Target sequence, an acylphosphatase from Actinomycetes: MIRVRAVVTGTVQGVGFRYATYREAQRLGLAGLVRNQADGGVEVEAEGDADAVGQLVTWLKAGPAHARVRQVRVSGREPRGDTGFEVEGDT

Starting binder sequence, a nanobody (VHH): EVQLVESGGGLVQPGGSLTLSCAASGFIFSALAIAWYRQAPGKKRELVAYILKTGLGVYMKSVKGRFTISRDNAKNSVYLQMNSLRAEDTAVYYCAALRNSKRGDYWGQGTLVTVSS

Modelled complex:
């Protein structure tokens, strides 16, 4: 089990990105969260099997149909033992 | 027989560099993510960095910017370049091939890295 934090930049807010990420994470059996950042990016944390996490990261590079992804920056995190994938609002 | 063999450990001064190698056999190397873990005396084993089968390296906060992971699938090998070493990097370093949650990972025997003046 591994956990990543991915920060997605580009035209990625207001285009259904968080919901699309949630659906993809559920399909892959991943736990974690997605939320908008104040600077216009989208932050994703996902944990699970390494192959599933890798597939999500690859998917994030394209995103949903109306998104224009410029960059996905990935860093490691300690797994938290999350059991679901949450869509969070801005804070 | 599945084998992961670490090498390249040793004694180095703070601020120095080492390259660790992990040579693998007995499984389809290109199909698995490969991770480096470390265990300092009296501490739990901790994840350091891993490289996905796509070649993307992912780093824990404690080592990001100082360590670089790479893989050579033709040589069934993974490398960990460790720069700007600190005393807290002293540990036995283990290479692991990560499998799904229903299977155990494959583990090497470890290589000792000591950062000391």
């Amino acid at each position: 089990m591994i956990r990543v934090r991915a920060v997605v930049t580009g035209t990625v807010q207001g285009v259904g990105f968080r919901y699309a990420t949630y659906r993809e994470a559920q399909r892959l059996g991943l736990a974690g969260l997605v939320r908008n950042q104040a600077d216009g990016g989208v932050e994703v944390e996902a944990e699970g099997d390494a192959d599933a996490v890798g597939q999500l990261v690859t998917w994030l590079k394209a995103g949903p149909a109306h998104a224009r992804v410029r960059q996905v920056r990935v860093s490691g995190r300690e797994p938290r033992g999350d059991t679901g994938f949450e869509v969070e609002g801005d804070t | 027989e599945v084998q992961l063999v670490e090498s390249g450990g040793g004694l180095v001064q703070p601020g120095g560099s080492l390259t660790l190698s992990c040579a693998a056999s007995g499984f389809i190397f290109s199909a698995l993510a490969i991770a480096w873990y470390r265990q300092a005396p009296g501490k739990k084993r901790e994840l350091v960095a891993y490289i996905l089968k796509t070649g993307l390296g992912v780093y824990m906060k404690s080592v990001k910017g100082r360590f670089t992971i790479s893989r050579d699938n033709a040589k069934n090998s993974v490398y960990l370049q460790m720069n700007s070493l600190r005393a807290e990097d002293t540990a036995v370093y283990y290479c692991a091939a990560l499998r799904n949650s229903k299977r155990g990972d494959y583990w090497g025997q470890g290589t000792l890295v000591t950062v000391s003046s």

The site spans a target helix (A50 to K61), neighbouring strands (I2 to V4 and V74 to G76) and loop residues D49, R77 and E78. Numbering runs sequentially along each chain and follows no antibody scheme.

In the starting binder's CDR2, Y50 meets target I2 and R3, K53 pairs with target D51, and L56, V58 and Y59 line the target's V74 to G76 strand. Framework residues M60 and K64 lie along target S75 to E78, while L98 and S101 in CDR3 reach target A50 and D49.

Every structure and outcome here is computed, and none comes from a binding measurement. Each variant is made from, and compared with, the baseline, meaning the best design so far.

## Variant 1: K53Y

Is there any binding benefit from K53Y?

Prediction: None. It is expected to be a major liability.

In the baseline, K53 of CDR2 forms a salt bridge with D51 on the target helix. With tyrosine there, the binder cannot be reliably placed on the target. A bulky, neutral ring is probably a poor substitute for a flexible, positive side chain beside this carboxylate. K53 stays.

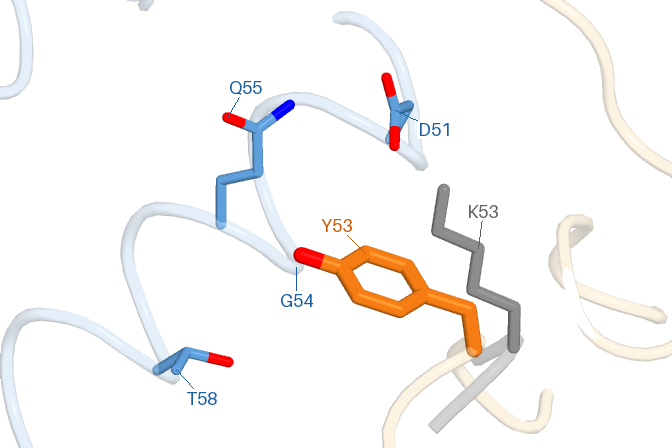
K53Y near target D51, G54, Q55 and T58, with the old side chain in gray, the new one in orange and target residues in blue. The close-ups each come from a single predicted structure, whose polar contacts are dashed; the description keeps to bonds found in a majority of the models.

## Variant 2: L52F

Might the L52F variant be expected to bind the target more poorly?

Prediction: No; it should bind better.

L52 in CDR2 only grazes target I2, A50 and G54, whereas phenylalanine settles against target I2, V53 and G54. Glycine leaves room on a helix surface, and the larger ring plausibly fills it. Binder L56 loses its packing against target V74, but the balance is favorable, and L52F enters the baseline.

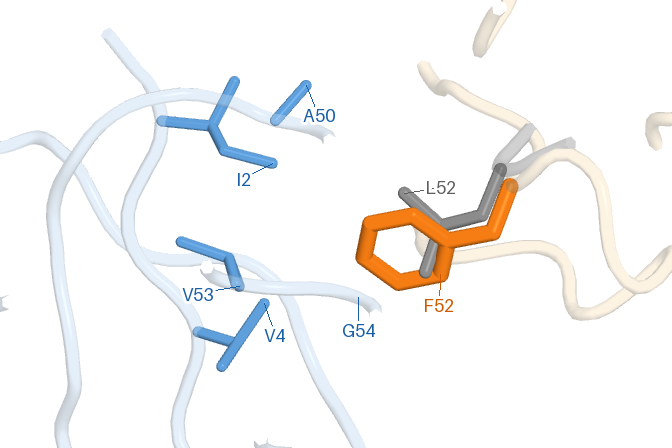
L52F among target I2, V4, A50, V53 and G54.

## Variant 3: N100S

Would N100S be considered an affinity-maturing change?

Prediction: No, modelled affinity stays about flat.

Asparagine and serine both just brush target D49 from this CDR3 position. Exchanging one small polar group for another at such a marginal contact seems to matter little. The baseline keeps N100.

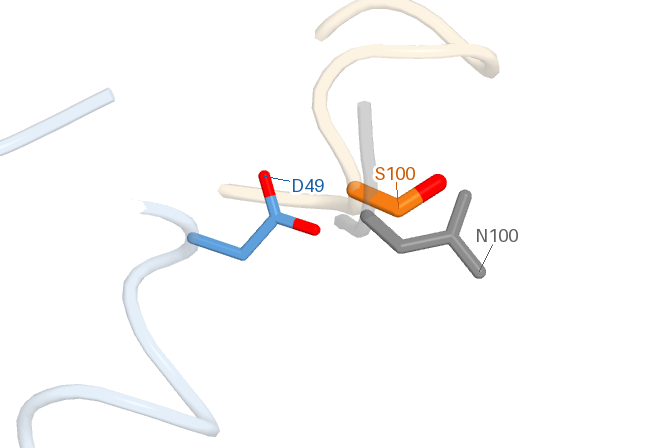
N100S beside target D49.

## Variant 4: L56F and Y59N

Which tag fits L56F with Y59N: better, worse or tie?

Prediction: Worse, by a wide margin.

In the baseline's CDR2, L56 lightly touches target V57 and V74, and Y59 makes a backbone-to-backbone hydrogen bond with target G76. The variant yields no dependable complex, so its contacts cannot show which change is responsible. Neither is carried forward.

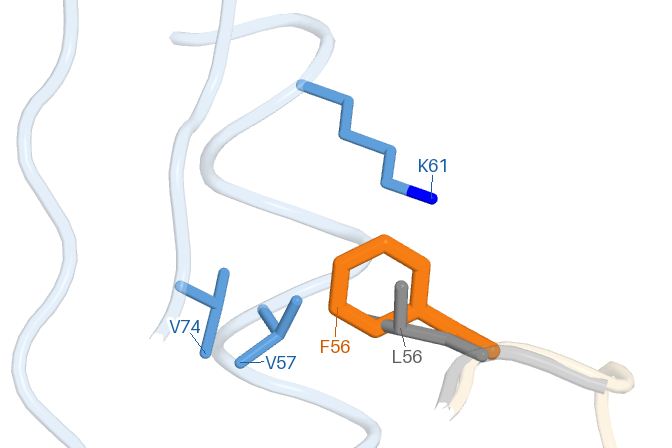
L56F near target V57, K61 and V74.

## Variant 5: L56V and L98N

Does L56V with L98N improve, impair or maintain binding?

Prediction: It likely impairs binding severely.

Binder L98, in CDR3, rests against target A50, and binder L56 skims target V57 and V74. After the changes, no clear binding arrangement emerges. Asparagine puts a polar amide where leucine meets a methyl group, and valine has less reach than leucine. Either could contribute, and both are dropped.

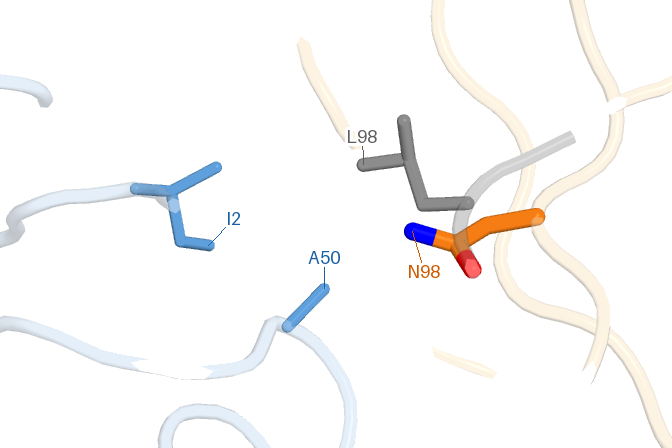
L98N near target I2 and A50.

## Variant 6: N100S and K102R

Does binding gain anything from N100S together with K102R?

Prediction: No real benefit or harm is expected.

Binder position 100 keeps its faint contact with target D49, and neither lysine nor arginine at 102 engages the target steadily. These CDR3 changes preserve both charge and contacts, which fits the similar result. The baseline is unchanged.

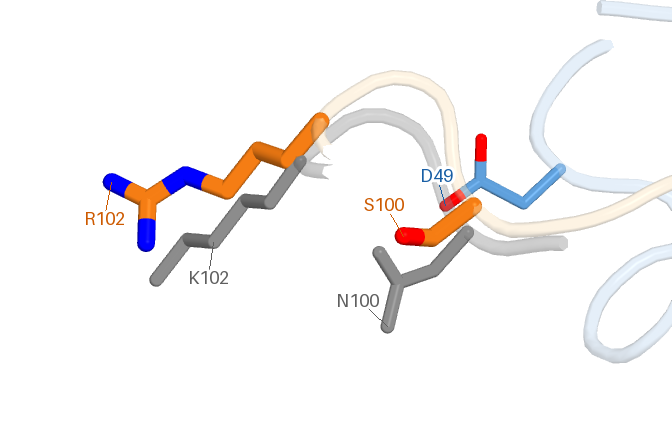
N100S and K102R, shown with target D49.

## Variant 7: Y50R and V58W

Might a variant with Y50R and V58W bind more poorly?

Prediction: Yes, much poorer binding is expected.

Binder Y50 lies against target I2, and binder V58 against target V74 and S75. The variant has no trustworthy placement. Arginine may bring unwelcome charge to a hydrophobic contact, or tryptophan may crowd the strand, but the two effects cannot be separated. Both changes are discarded.

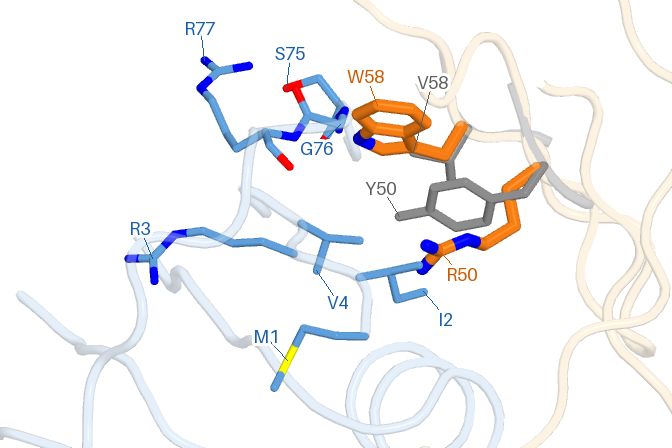
Y50R and V58W laid onto the earlier design's pose, with target M1 to V4 and S75 to R77.

## Variant 8: F52R and S101D

Would F52R with S101D count as affinity maturation?

Prediction: No, the pair sharply erodes computed affinity.

The baseline's F52 covers target I2, V53 and G54, while the backbone of its S101 hydrogen-bonds to target D49. No convincing complex forms with the changes. Arginine on a nonpolar patch and aspartate near another carboxylate are both plausible causes. The baseline stands.

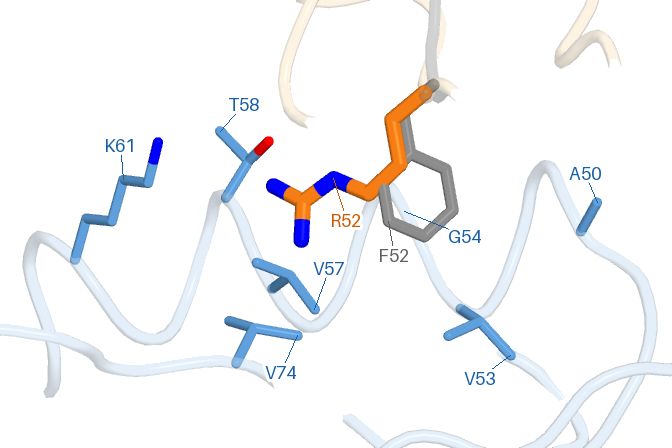
F52R laid onto the earlier design's pose, with target residues including A50, V53, G54 and V57.

## Variant 9: L32N and F52L

Is L32N with F52L better, worse or a tie?

Prediction: Worse.

Binder position 32, in CDR1, makes no lasting target contact with either side chain. Returning to leucine at 52 trades the ring's packing for glancing contacts with target I2, A50 and G54. That loss is the likelier explanation, given variant 2, although L32N may have an effect of its own. Neither change is kept.

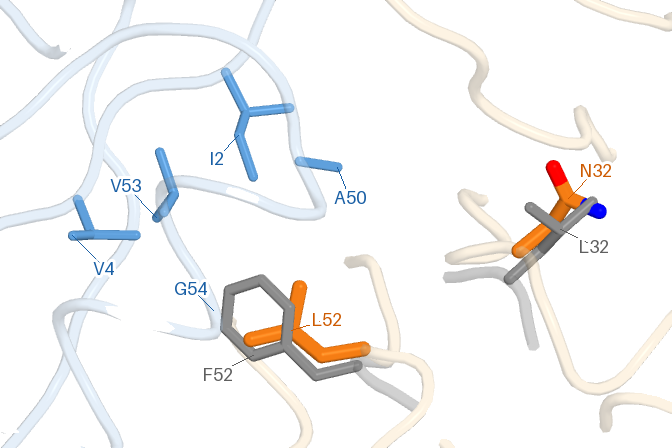
F52L and L32N, shown with target I2, V4, A50, V53 and G54.

## Variant 10: R103L

Is R103L likely to improve, impair or maintain binding?

Prediction: It likely maintains binding.

This CDR3 position has no consistent contact with the target as arginine or as leucine, which may be why removing its charge makes so little difference. The baseline retains R103.

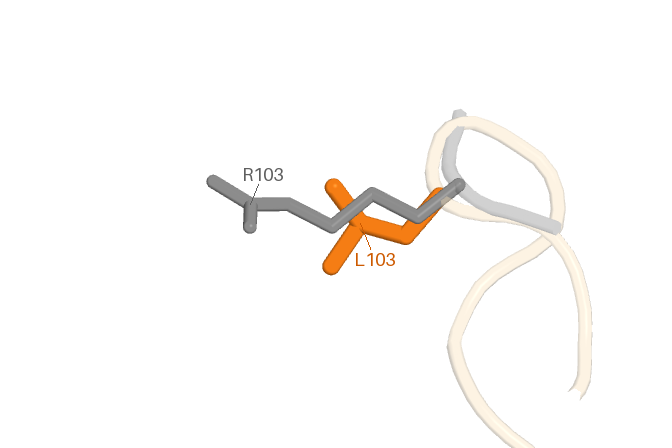
R103L, with no target residue near enough to draw.

## Variant 11: Y59I

Does Y59I bring any binding benefit?

Prediction: None. It is a predicted liability.

The backbone hydrogen bond from binder Y59 to target G76 fades to a slight touch. Binder V58 also loses its packing on target V74, as does binder M60 on target E78, although binder L56 gains packing on V74. Since the lost bond belongs to the backbone, the side chain probably acts indirectly, with isoleucine shifting how this stretch lies along the target strand. Y59 stays.

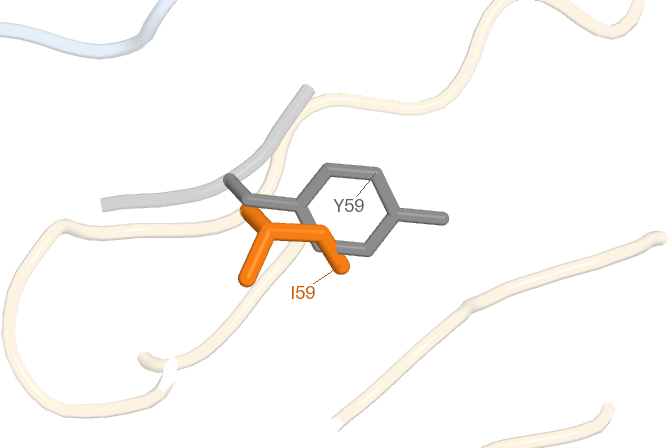
Y59I, with no target residue within drawing range.

## Variant 12: F52Y and Y59F

Should poorer binding be expected from F52Y with Y59F?

Prediction: Yes, far poorer.

One change adds a hydroxyl to the ring that meets target I2, V53 and G54. The other removes a hydroxyl from the residue whose backbone bonds to target G76. The binder's position becomes uncertain, and this pair alone cannot say which change matters. Both are set aside.

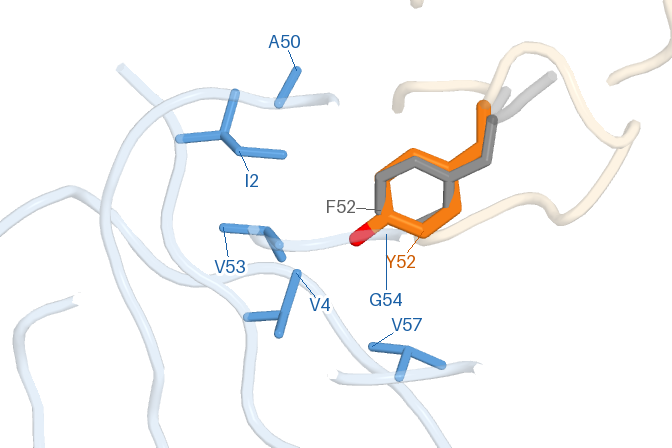
F52Y among target I2, V4, A50, V53, G54 and V57.

## Variant 13: K102R and D105N

Would K102R with D105N be considered affinity-maturing?

Prediction: Yes, the pair matures modelled affinity.

Neither CDR3 position touches the target steadily before or after, so the contacts do not explain the gain. K102R shows no benefit in variant 6, which hints at D105N, perhaps through removal of a negative charge from a binder approaching an acidic site. However, D105N is not tested alone. Both changes join L52F in the baseline.

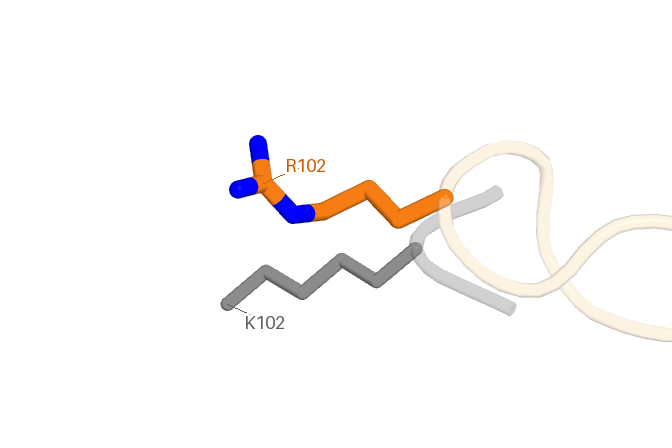
K102R, with no target residue close enough to show.

## Variant 14: F52Y

How should F52Y alone be tagged: better, worse or tie?

Prediction: Much worse.

Binder F52 fits against target I2, V53 and G54, yet tyrosine gives no reliable complex. The only difference is a hydroxyl, which suggests that this nonpolar patch lacks either room or a hydrogen-bond partner for it. This change could also account for variant 12. F52 remains.

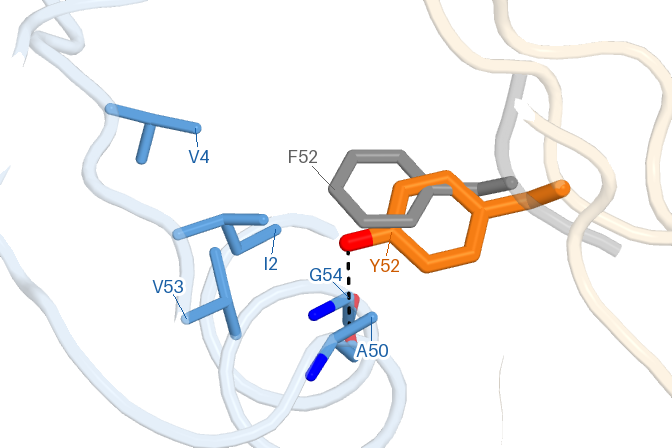
F52Y beside target I2, V4, A50, V53 and G54.

## Variant 15: T54N and N100A

Do T54N and N100A together improve, impair or maintain binding?

Prediction: They likely impair it.

Binder position 54, in CDR2, still grazes target T58, and binder position 100 still grazes target D49. Binder S101 even gains a hydrogen bond to D49, so the contacts leave the decline unexplained. Neither change is adopted.

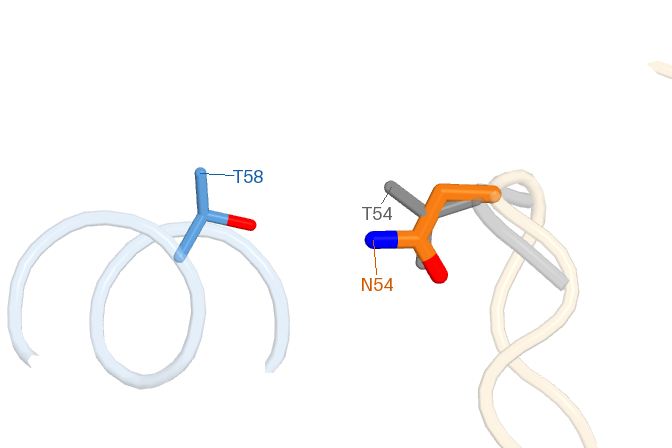
T54N next to target T58.

## Variant 16: F52T and K53N

Is there any binding benefit from F52T with K53N?

Prediction: None. The expected penalty is large.

The baseline uses these neighbours to pack against target I2, V53 and G54 and to pair with target D51. The variant finds no well-defined position. Threonine is probably too small to replace the ring, and asparagine cannot form a salt bridge, though their shares of the loss are unknown. The baseline holds.

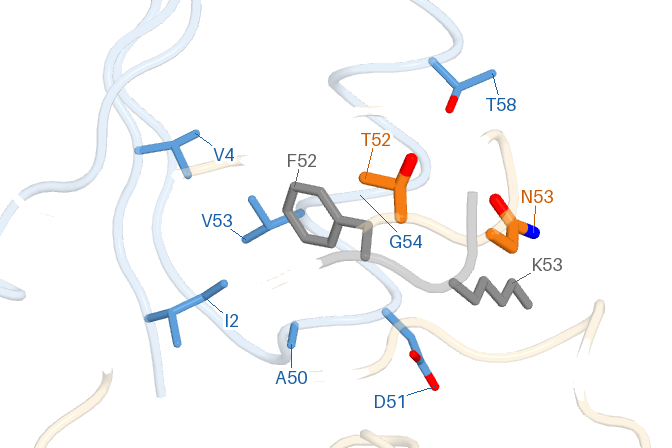
F52T and K53N near target residues including I2, D51, V53 and G54.

## Variant 17: F52L

Might F52L on its own weaken binding?

Prediction: Yes, much weaker binding is expected.

Leucine only brushes target A50 and G54, giving up phenylalanine's packing on target I2, V53 and G54. The direction agrees with variants 2 and 9, with a larger effect in this background. Hydrophobicity alone appears insufficient without the ring's size and shape. F52 is kept.

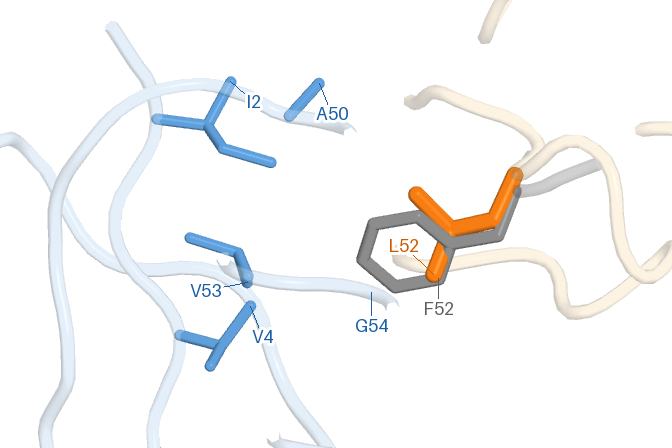
F52L among target I2, V4, A50, V53 and G54.

## Variant 18: Y50W and L56F

Would Y50W with L56F qualify as affinity-maturing?

Prediction: Yes, computed affinity improves greatly.

Binder Y50 packs against only target I2, whereas tryptophan spans target I2, V4 and G76, bridging both strands. At binder position 56, phenylalanine turns light contacts with target V57 and V74 into full packing. Both larger side chains plausibly cover more nonpolar surface, but neither can be credited alone. The result also points to Y59N as the likelier problem in variant 4. Both changes enter the baseline.

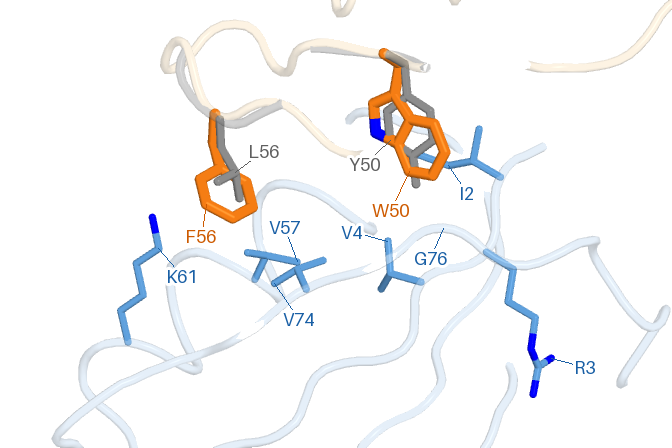
Y50W and L56F with target I2, R3, V4, V57, K61, V74 and G76.

## What does this target want from a binder?

The best design overall carries Y50W, L52F, L56F, K102R and D105N. It is predicted to bind far better than the start, with a confidently modelled interface.

Final sequence: EVQLVESGGGLVQPGGSLTLSCAASGFIFSALAIAWYRQAPGKKRELVAWIFKTGFGVYMKSVKGRFTISRDNAKNSVYLQMNSLRAEDTAVYYCAALRNSRRGNYWGQGTLVTVSS

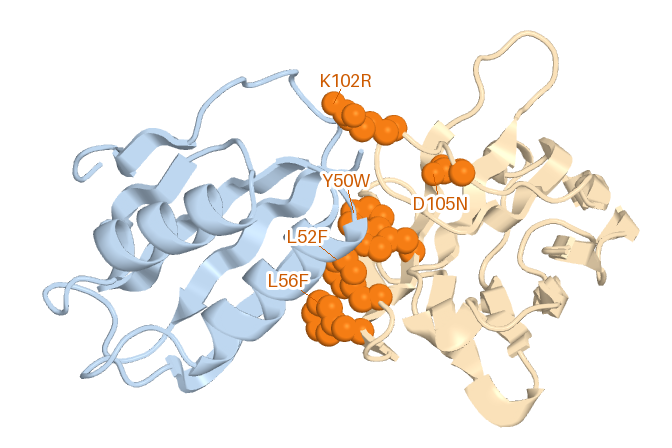
The whole final complex, with the target in pale blue, the binder in pale orange and side chains that differ from the start as orange spheres.

The predictions favor an aromatic CDR2 covering the nonpolar surface between the target's helix and strands. Binder F52, against target I2, V53 and G54, has the clearest support. Binder W50 and F56 are favored as a pair, extending the coverage to target V4, V57, V74 and G76.

Around that core, they favor a positive lysine at binder position 53, opposite target D51, and tyrosine at 59, whose backbone bonds to target G76. Binder V58 and M60 supply packing along target V74 to E78, L98 covers target A50, and S101 bonds through its backbone to target D49, though none of these four is changed alone. R102 with N105 helps without steady contact, while N100S and R103L make little difference.

The predictions argue against leucine or tyrosine at binder position 52, tyrosine at 53 and isoleucine at 59. On the weaker evidence of paired changes, they also discourage charged or polar side chains at the nonpolar contacts made by 50, 52 and 98, a bulky ring at 58, asparagine at 53 or 59, and an acidic residue at 101, beside target D49.